An antibody Fv against a DUF6318 domain-containing protein

The most distinctive residue of this site is a glutamate on a helix, hydrogen-bonded to the backbone of the antibody's CDR-H2. It belongs to a DUF6318 domain-containing protein from Micrococcaceae. Every structure and binding effect described here is computed, not measured.

The target sequence, possibly one domain of the protein, is: MPEAAKEKSIEGLKAFVPYYYELLAYTLNTDDSKPVRKVTHADCDVCFEEFINTADGNKVAGSWITGADFETSITRAIVDGKSGVVLFTLMQGQMLVYSSTGTQYASFEASSKPLPGSMLLLYDNGWKVQSIETEEES

The starting Fv is: VH: EVQLVQSGAEVKKPGSSVKVSCKASGYTFTLVITHWVRQAPGQGLEWIGEIAKMMSMTKYNQKFKDRATLTVDKSTSTAYMELSSLRSEDTAVYYCARKNTKDPSGGFGVWGQGTLVTVSS VL: DIQMTQSPSSVSASVGDRVTITCKASQSIYDYFAWYQQKPGKSPKLLIYKASILQSGVPSRFSDSGSGTDFTLTISSLQPEDFATYFCQQSLSHPYTFGGGTKVEIK

Folding the sequences together gives this model.
């Protein structure tokens, strides 16, 4: 974790959000959700269903993902007490999904344009992600 | 409490397409991953695919991947399943569903009421 | 695909009977396993998930035993509202797959 991302500040949020997306990519690419769980609030349904549980399920099933890569650009960051709100754009690389026997059964196209997104965070001995939202690519 | 409300029954000709909607009408609930399952008359259940809301990540049963398209409209909390090149064997009730927990071994605890699609000449 | 083989295809039983339904996966699915009940004209209803956990509101007469590949749904004392079709499901590997169903009918 970058040192700046530890601070309860606007600069801390701006450093934390790209770091969180690096953890999400690591989680999907390696099926190791332990690092991202440490900075994920229990209320983040999307964090669990789309990333953490996907990686955990893949680990048990012997399936895997390649190519998870997220690039973020911070548009705005706001701190209000213990709360943080970050607006950003997201570019996602192509991902390929393989079964335990090596059959490719899904692929996710790379982003064709930056997608607006937002993140709600709570500061509790460091930033933790409470929710993520993104717009659709159409 | 989350409710999934689906569009009404449809009668279609072979070779055409159908688009079924599934709207989440839970007052505090965010639609995260929507699953689609179908059931031909008097038959068992068949998983079509799923779509993740945030990433628009779609996974399909390979049986349907060339004909099925799953989309989501985040602004209306509505998921869509479109099936093209319809055949008589596509006559079925189509359900949307969500898991009951964030645990990866959760079951489908929330189901839409079903949409009957009849394909006949 | 992971095949879910469910048996029997039908059971004739009376109120108060003990009913067992089996489901076999073509490979280990650990606890990524669920049971559903479906009545005619209705959506499926989740009974058991994670191989052993009763969904909220499901009576304790429903239980599952088994591991890995072999699962058994037991209805300890059949009630009038339990006449329905039952499906098993694996959720370990895509595509998710269901058993062929077991219809529990009045004897």
């Amino acid at each position: 974790m970058p040192e700046a991302a530890k601070e309860k500040s606007i600069e801390g949020l701006k450093a934390f959000v790209p770091y969180y997306y690096e953890l999400l990519a690591y989680t999907l690419n390696t099926d190791d959700s332990k690092p991202v769980r440490k900075v994920t609030h229990a209320d983040c349904d999307v964090c669990f269903e789309e990333f953490i549980n996907t990686a955990d399920g893949n680990k048990v099933a012997g399936s895997w993902i390649t190519g998870a890569d997220f690039e973020t650009s911070i548009t705005r960051a706001i701190v209000d007490g213990k709360s943080g709100v970050v607006l950003f754009t997201l570019m996602q690389g192509q991902m390929l999904v393989y079964s335990s026997t090596g059959t490719q059964y899904a692929s996710f196209e790379a982003s064709s344009k930056p997608l607006p997104g937002s993140m709600l965070l709570l500061y509790d001995n460091g930033w933790k992600v409470q929710s993520i939202e993104t717009e659709e690519e159409s | 409490e989350v409710q999934l409300v689906q569009s009404g029954a449809e009668v279609k000709k072979p070779g055409s397409s159908v688009k079924v909607s599934c709207k989440a009408s839970g007052y505090t609930f965010t639609l995260v991953i929507t699953h689609w399952v179908r059931q031909a008359p008097g038959q068992g259940l068949e998983w079509i695919g799923e779509i993740a809301k945030m990433m628009s990540m779609t996974k399909y049963n390979q049986k349907f991947k060339d004909r099925a398209t799953l989309t989501v409209d985040k602004s209306t909390s509505t998921a869509y399943m479109e099936l093209s090149s319809l055949r008589s064997e596509d006559t079925a009730v189509y359900y949307c569903a969500r898991k009951n927990t964030k645990d990866p071994s959760g079951g489908f605890g929330v189901w839409g009421q079903g949409t009957l699609v009849t394909v006949s000449s | 695909d992971i095949q879910m083989t469910q048996s029997p295809s039908s059971v004739s039983a009376s109120v108060g009977d003990r009913v067992t339904i089996t489901c076999k996966a073509s490979q280990s699915i650990y606890d990524y396993f669920a049971w559903y009940q479906q009545k005619p004209g209705k959506s499926p209803k989740l009974l058991i998930y994670k191989a052993s956990i009763l969904q909220s509101g499901v009576p304790s007469r429903f239980s599952d035993s088994g591991s890995g590949t072999d699962f058994t749904l037991t209805i300890s004392s059949l009630q009038p509202e339990d006449f329905a079709t039952y499906f098993c499901q694996q959720s370990l590997s895509h595509p998710y797959t269901f058993g062929g169903g077991t219809k529990v009918e009045i004897k």

Numbering is sequential along each chain, not by an antibody scheme. Antibody residues are marked heavy or light, and all others are the target's.

That glutamate is Glu50, and with Asp45 and Glu49 it forms an acidic patch, met by heavy Arg98 and heavy Lys102. Beside it, CDR-H2 covers a hydrophobic surface that includes Val46, Phe51, Met95 and Ile132. The light chain rests on Val60, Ala61 and Tyr105.

Versus the starting design, heavy T58F is predicted to bind far worse. Heavy Thr58, in CDR-H2, only grazes Ala106 and Phe108, and with phenylalanine there the complex cannot be modelled reliably. The ring may be too bulky for this spot, though there are no new contacts to check that against.

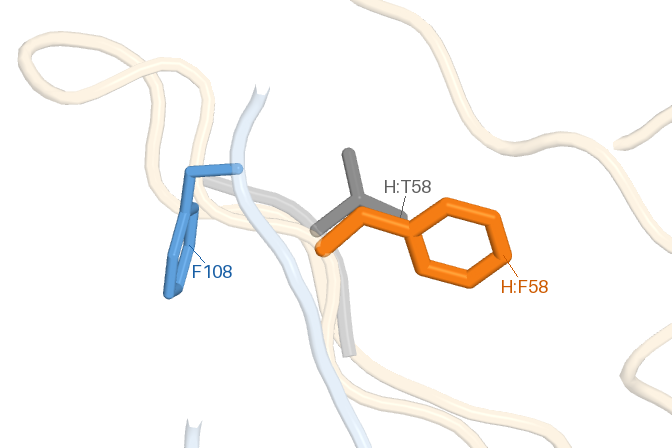
Heavy T58F beside target Phe108, with the old side chain gray, the new one orange and the target's residues blue. Throughout, dashed lines are the polar contacts of just the one model drawn; only those that persist from model to model count as bonds in the text.

What heavy P104D does to predicted binding is reduce it sharply. Heavy Pro104, in CDR-H3, lies against the helical Asn53, while the mutant has no dependable placement. Proline restrains a loop, and aspartate gives that up while bringing negative charge toward an acidic surface; either could be the cause.

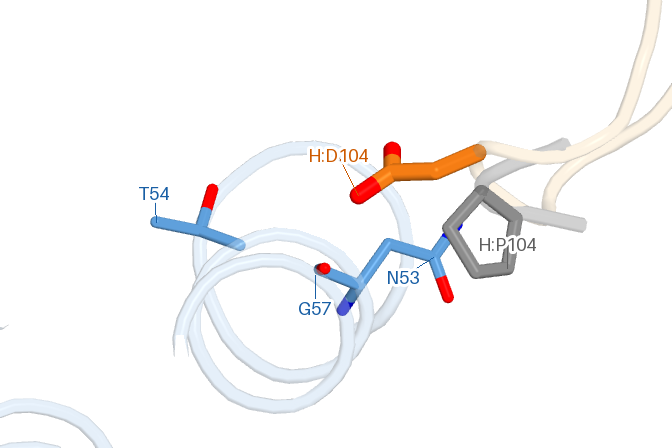
Heavy P104D with target Asn53, Thr54 and Gly57.

For heavy V32K, the computed result is a loss relative to the start. Heavy Val32, in CDR-H1, sits against Val46 and Glu49. The lysine forms salt bridges with Asp45 and Glu49 but leaves Val46, and farther off heavy Lys74 loses its backbone hydrogen bond to Glu136. Presumably the new ion pairs do not repay the cost of confining and partly desolvating a long, charged side chain.

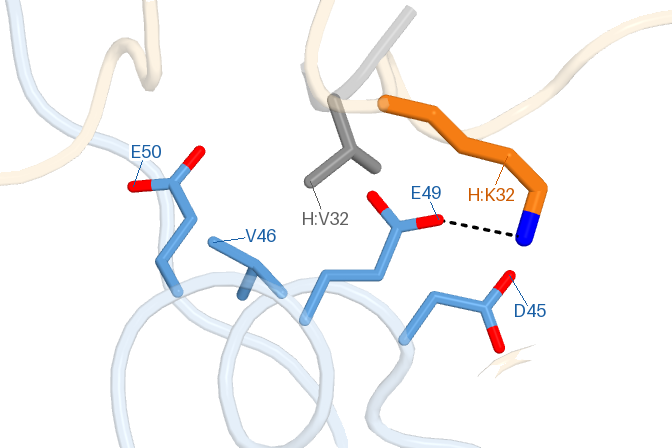
Heavy V32K with target Asp45, Val46, Glu49 and Glu50.

Modelled binding by heavy M54D trails far behind that of the start. Heavy Met54, in CDR-H2, nestles among Val46, Phe51, Ile132 and Thr134, its backbone bonded to Glu50. The mutant yields no trustworthy complex, probably because a carboxylate would be buried among hydrophobic groups and next to another acid.

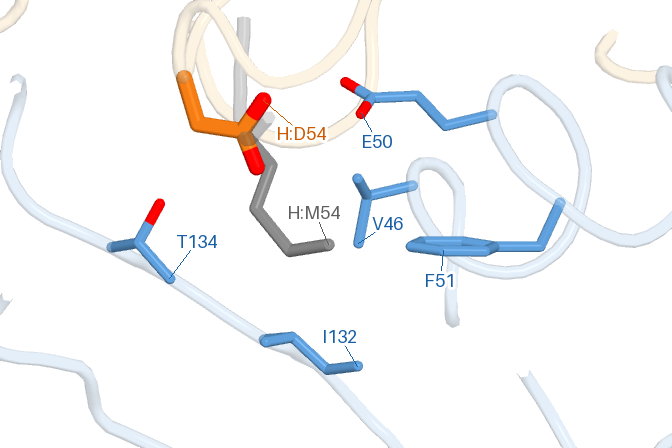
Heavy M54D laid onto the earlier design's pose, with target Val46, Glu50, Phe51, Ile132 and Thr134.

Against the start, still the best design so far, heavy K59T is predicted to bind about equally well. Heavy Lys59, in CDR-H2, just brushes Thr54, Ala106 and Phe108, whereas threonine leans on Tyr105. This looks like an even trade of peripheral contacts, and the lysine stays.

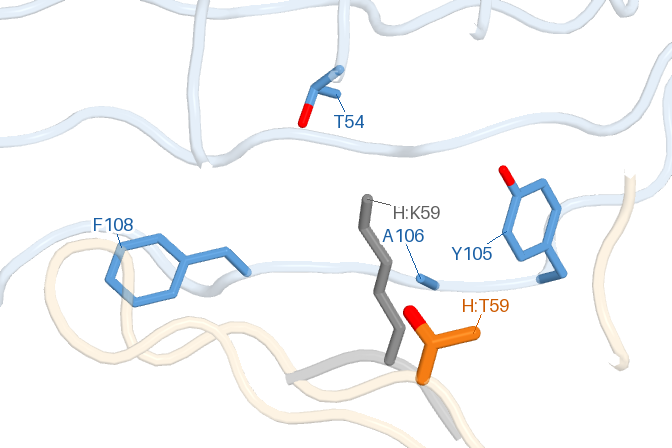
Heavy K59T with target Thr54, Tyr105, Ala106 and Phe108.

The effect of heavy M54V on predicted binding is to improve it. Valine keeps the methionine's Val46 contact and backbone bond to Glu50. In this model it no longer reaches Phe51 or Ile132, but it packs against Glu50 and adds a backbone hydrogen bond to Thr134, while heavy Val32 gains one to Glu49. A compact side chain that, unlike aspartate, remains nonpolar may let the backbone settle closer. The substitution is carried forward.

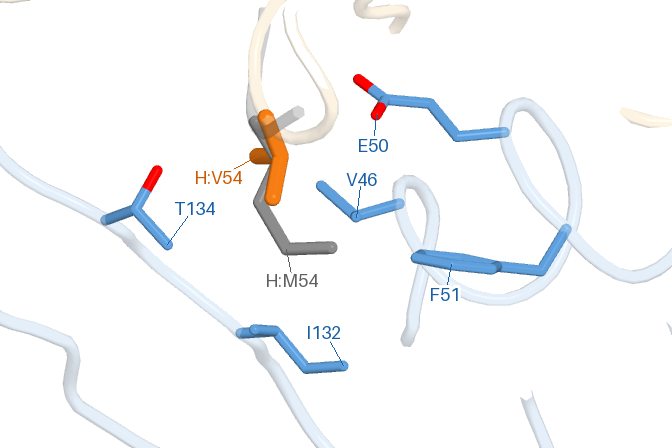
Heavy M54V with target Val46, Glu50, Phe51, Ile132 and Thr134.

With heavy T30H, the prediction is parity with the best design so far. Heavy Thr30, in CDR-H1, now touches Asp45 and hydrogen-bonds to it, while histidine merely skims Glu133. That bond is evidently worth little, perhaps because water readily replaces it. The threonine is retained.

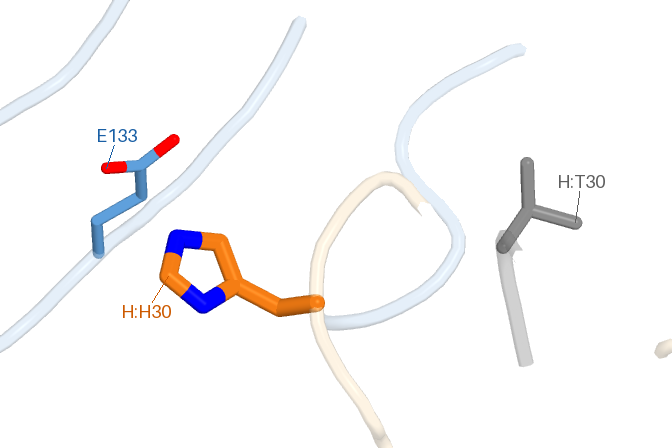
Heavy T30H near target Glu133, with the old binder laid onto the new pose.

Predicted binding by heavy V32N surpasses that of the best design so far. The valine lies against Val46, Glu49 and Glu50, with a backbone hydrogen bond to Glu49, and asparagine keeps only that bond. The contacts therefore do not explain the gain, although a neutral amide may be more comfortable beside carboxylates than a hydrocarbon is. Heavy V32N joins heavy M54V.

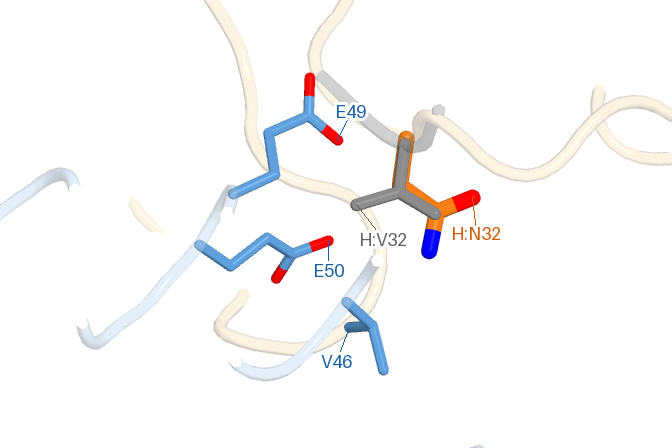
Heavy V32N with target Val46, Glu49 and Glu50.

Versus that double mutant, light Y32W is predicted to bind better. Light Tyr32, in CDR-L1, touches Val60, and tryptophan extends the contact to Gly57. A glycine leaves a flat, open patch on a helix, which a broad indole is well shaped to cover. The heavy chain adjusts too, which may contribute: heavy Asn32 now packs against Val46, Glu49 and Glu50, while heavy Thr30 leaves Asp45 and heavy Leu31 leaves Glu49. The tryptophan is kept.

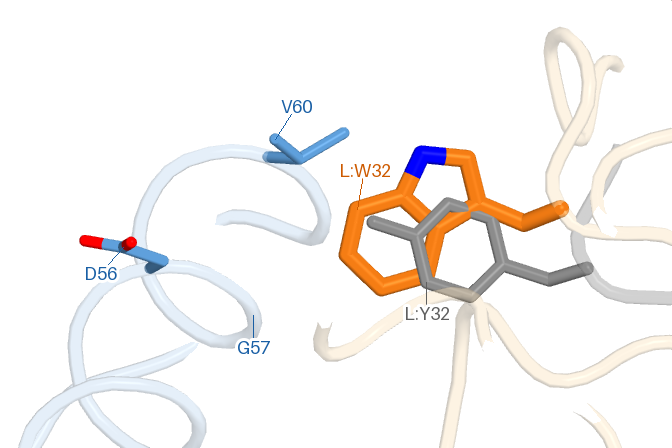
Light Y32W with target Asp56, Gly57 and Val60.

What heavy T58V does to the computed binding of this triple mutant is essentially nothing. Threonine and valine both make only glancing contact with Ala106. They have nearly the same shape, so taken with the phenylalanine result, size seems to matter here more than the hydroxyl does. The substitution is not kept.

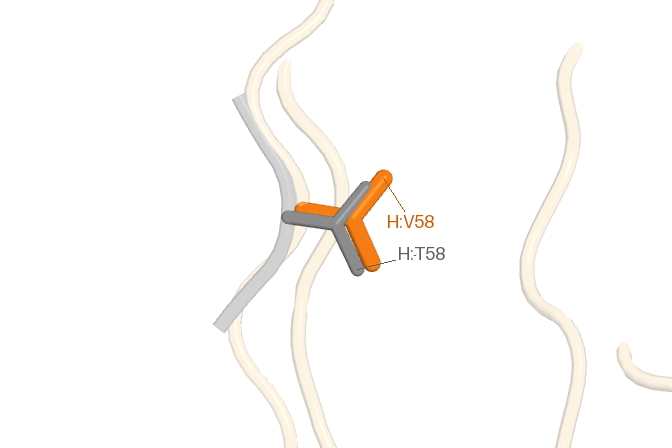
Heavy T58V, with no target residue close enough to be drawn.

For light L92Y, the modelled result is a large loss relative to the best design so far. Light Leu92, in CDR-L3, rests on Val60 and Ala61. Tyrosine preserves that packing and even hydrogen-bonds to the Val60 backbone, and heavy Lys102 gains packing against Asp45. However, light Tyr30 comes off Val60 and heavy Val54 loses its backbone bond to Thr134. The larger ring may shift the seating of the whole Fv, though the contacts hardly account for so steep a drop.

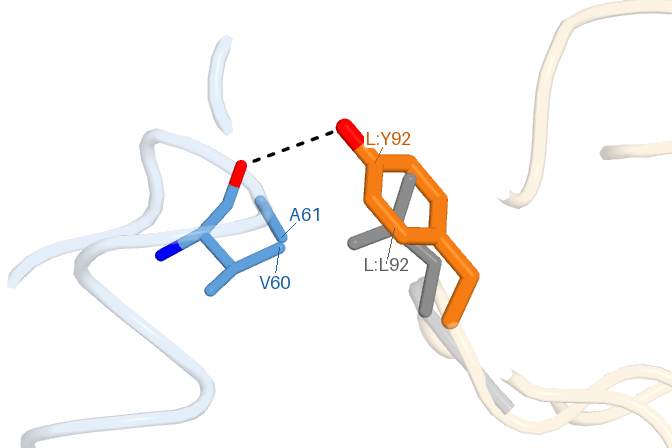
Light L92Y with target Val60 and Ala61.

Binding by heavy N32T is expected to trail that of the best design so far. Asparagine contacts Val46, Glu49 and Glu50, whereas threonine trades Glu50 for Asp45 and hydrogen-bonds to Glu49. Meanwhile heavy Val54 loses the contact it has by now made with Phe51. Threonine is beta-branched like valine, and that shape may fit here less well than asparagine's, even with a hydrogen bond to offer.

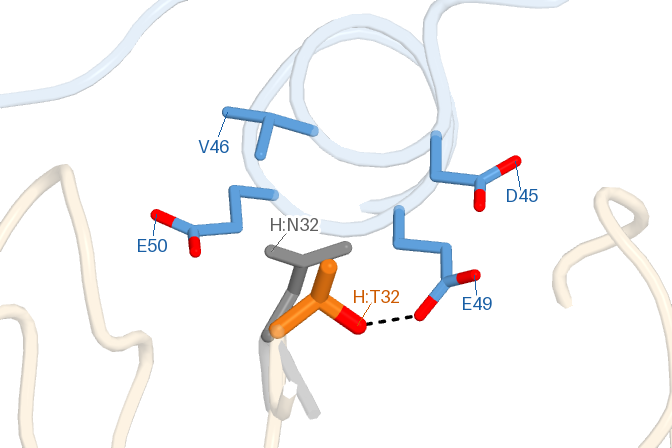
Heavy N32T with target Asp45, Val46, Glu49 and Glu50.

Versus the best design so far, light L92D is predicted to bind far worse. The leucine covers Val60 and Ala61, and with aspartate in its place no convincing bound arrangement emerges. Those nonpolar side chains offer a carboxylate nothing in return for the water it would shed. Together with the tyrosine mutant, this suggests that the position needs both hydrophobicity and moderate size.

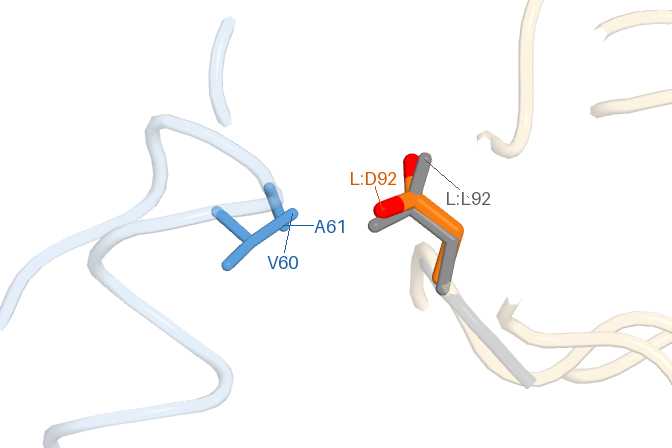
Light L92D laid onto the earlier design's pose, with target Val60 and Ala61.

The effect of light W32D on computed binding is to reduce it greatly. Where the indole lies over Gly57 and Val60, aspartate makes no lasting contact. The heavy chain loosens as well: heavy Asn32 comes off Glu50, heavy Met57 comes off Met95, and heavy Val54 loses its backbone bond to Thr134. The order of tryptophan, then tyrosine, then aspartate is consistent with a need for broad aromatic surface.

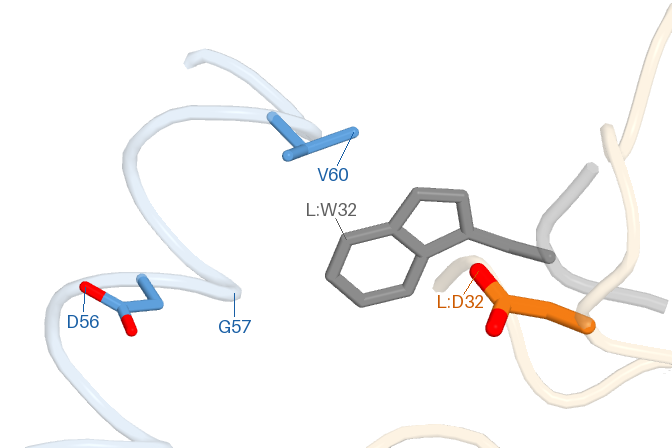
Light W32D with target Asp56, Gly57 and Val60.

For light H94F, the predicted result is parity with the best design so far. Histidine and phenylalanine at this CDR-L3 position both lean on Tyr105, so a ring seems sufficient, with or without nitrogens. The histidine stays.

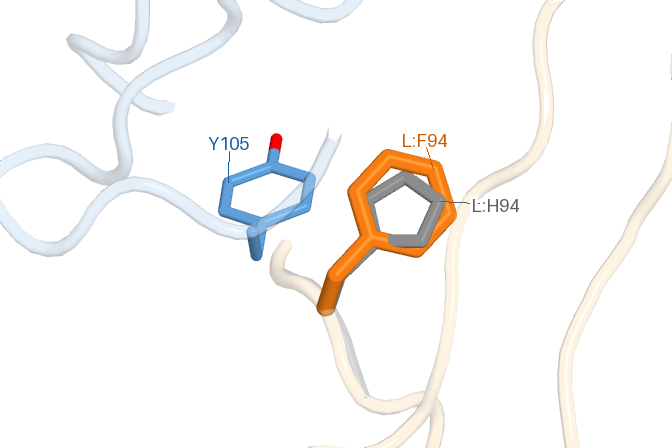
Light H94F with target Tyr105.

The best design overall is heavy V32N/M54V with light Y32W. It is predicted to bind far better than the start, and its interface is modelled with confidence.

Its sequence is: VH: EVQLVQSGAEVKKPGSSVKVSCKASGYTFTLNITHWVRQAPGQGLEWIGEIAKVMSMTKYNQKFKDRATLTVDKSTSTAYMELSSLRSEDTAVYYCARKNTKDPSGGFGVWGQGTLVTVSS VL: DIQMTQSPSSVSASVGDRVTITCKASQSIYDWFAWYQQKPGKSPKLLIYKASILQSGVPSRFSDSGSGTDFTLTISSLQPEDFATYFCQQSLSHPYTFGGGTKVEIK

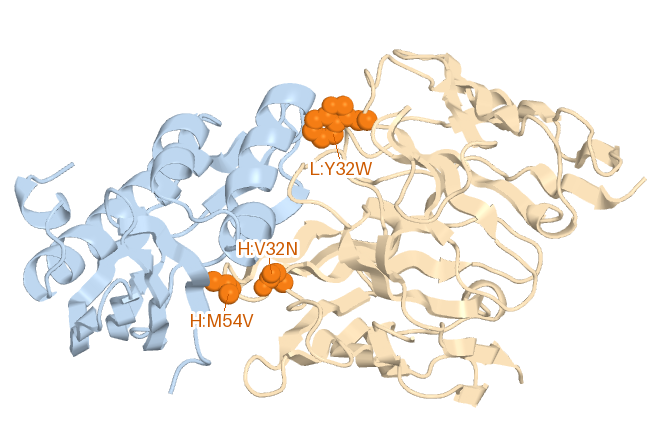
The whole final complex, with the target pale blue, the binder pale orange and the side chains of heavy V32N/M54V and light Y32W as orange spheres.

What the predictions favor, then, is a CDR-H2 whose backbone grips Glu50 while nonpolar side chains cover the surface beside it. At heavy position 54, compact valine does better than methionine, and in the final model it reaches Val46, Phe51 and Ile132. At heavy position 32, facing the acidic patch, neutral asparagine is preferred to valine, threonine or lysine. The salt bridges come from heavy Arg98, to Asp45 and Glu49, and heavy Lys102, to Asp45, though no mutant tests either. On the light chain, the models favor a broad aromatic at position 32 over Gly57 and Val60, and a medium-sized aliphatic at position 92 against Val60 and Ala61. Heavy positions 30 and 59 and light position 94 tolerate the substitutions tried, as does heavy 58 so long as it stays small.

The predictions disfavor aspartate in place of the packing residues at heavy 54, heavy 104, light 32 and light 92, and bulky rings at heavy 58 and light 92. They also caution against trusting an added salt bridge or hydrogen bond when it comes at the expense of existing packing.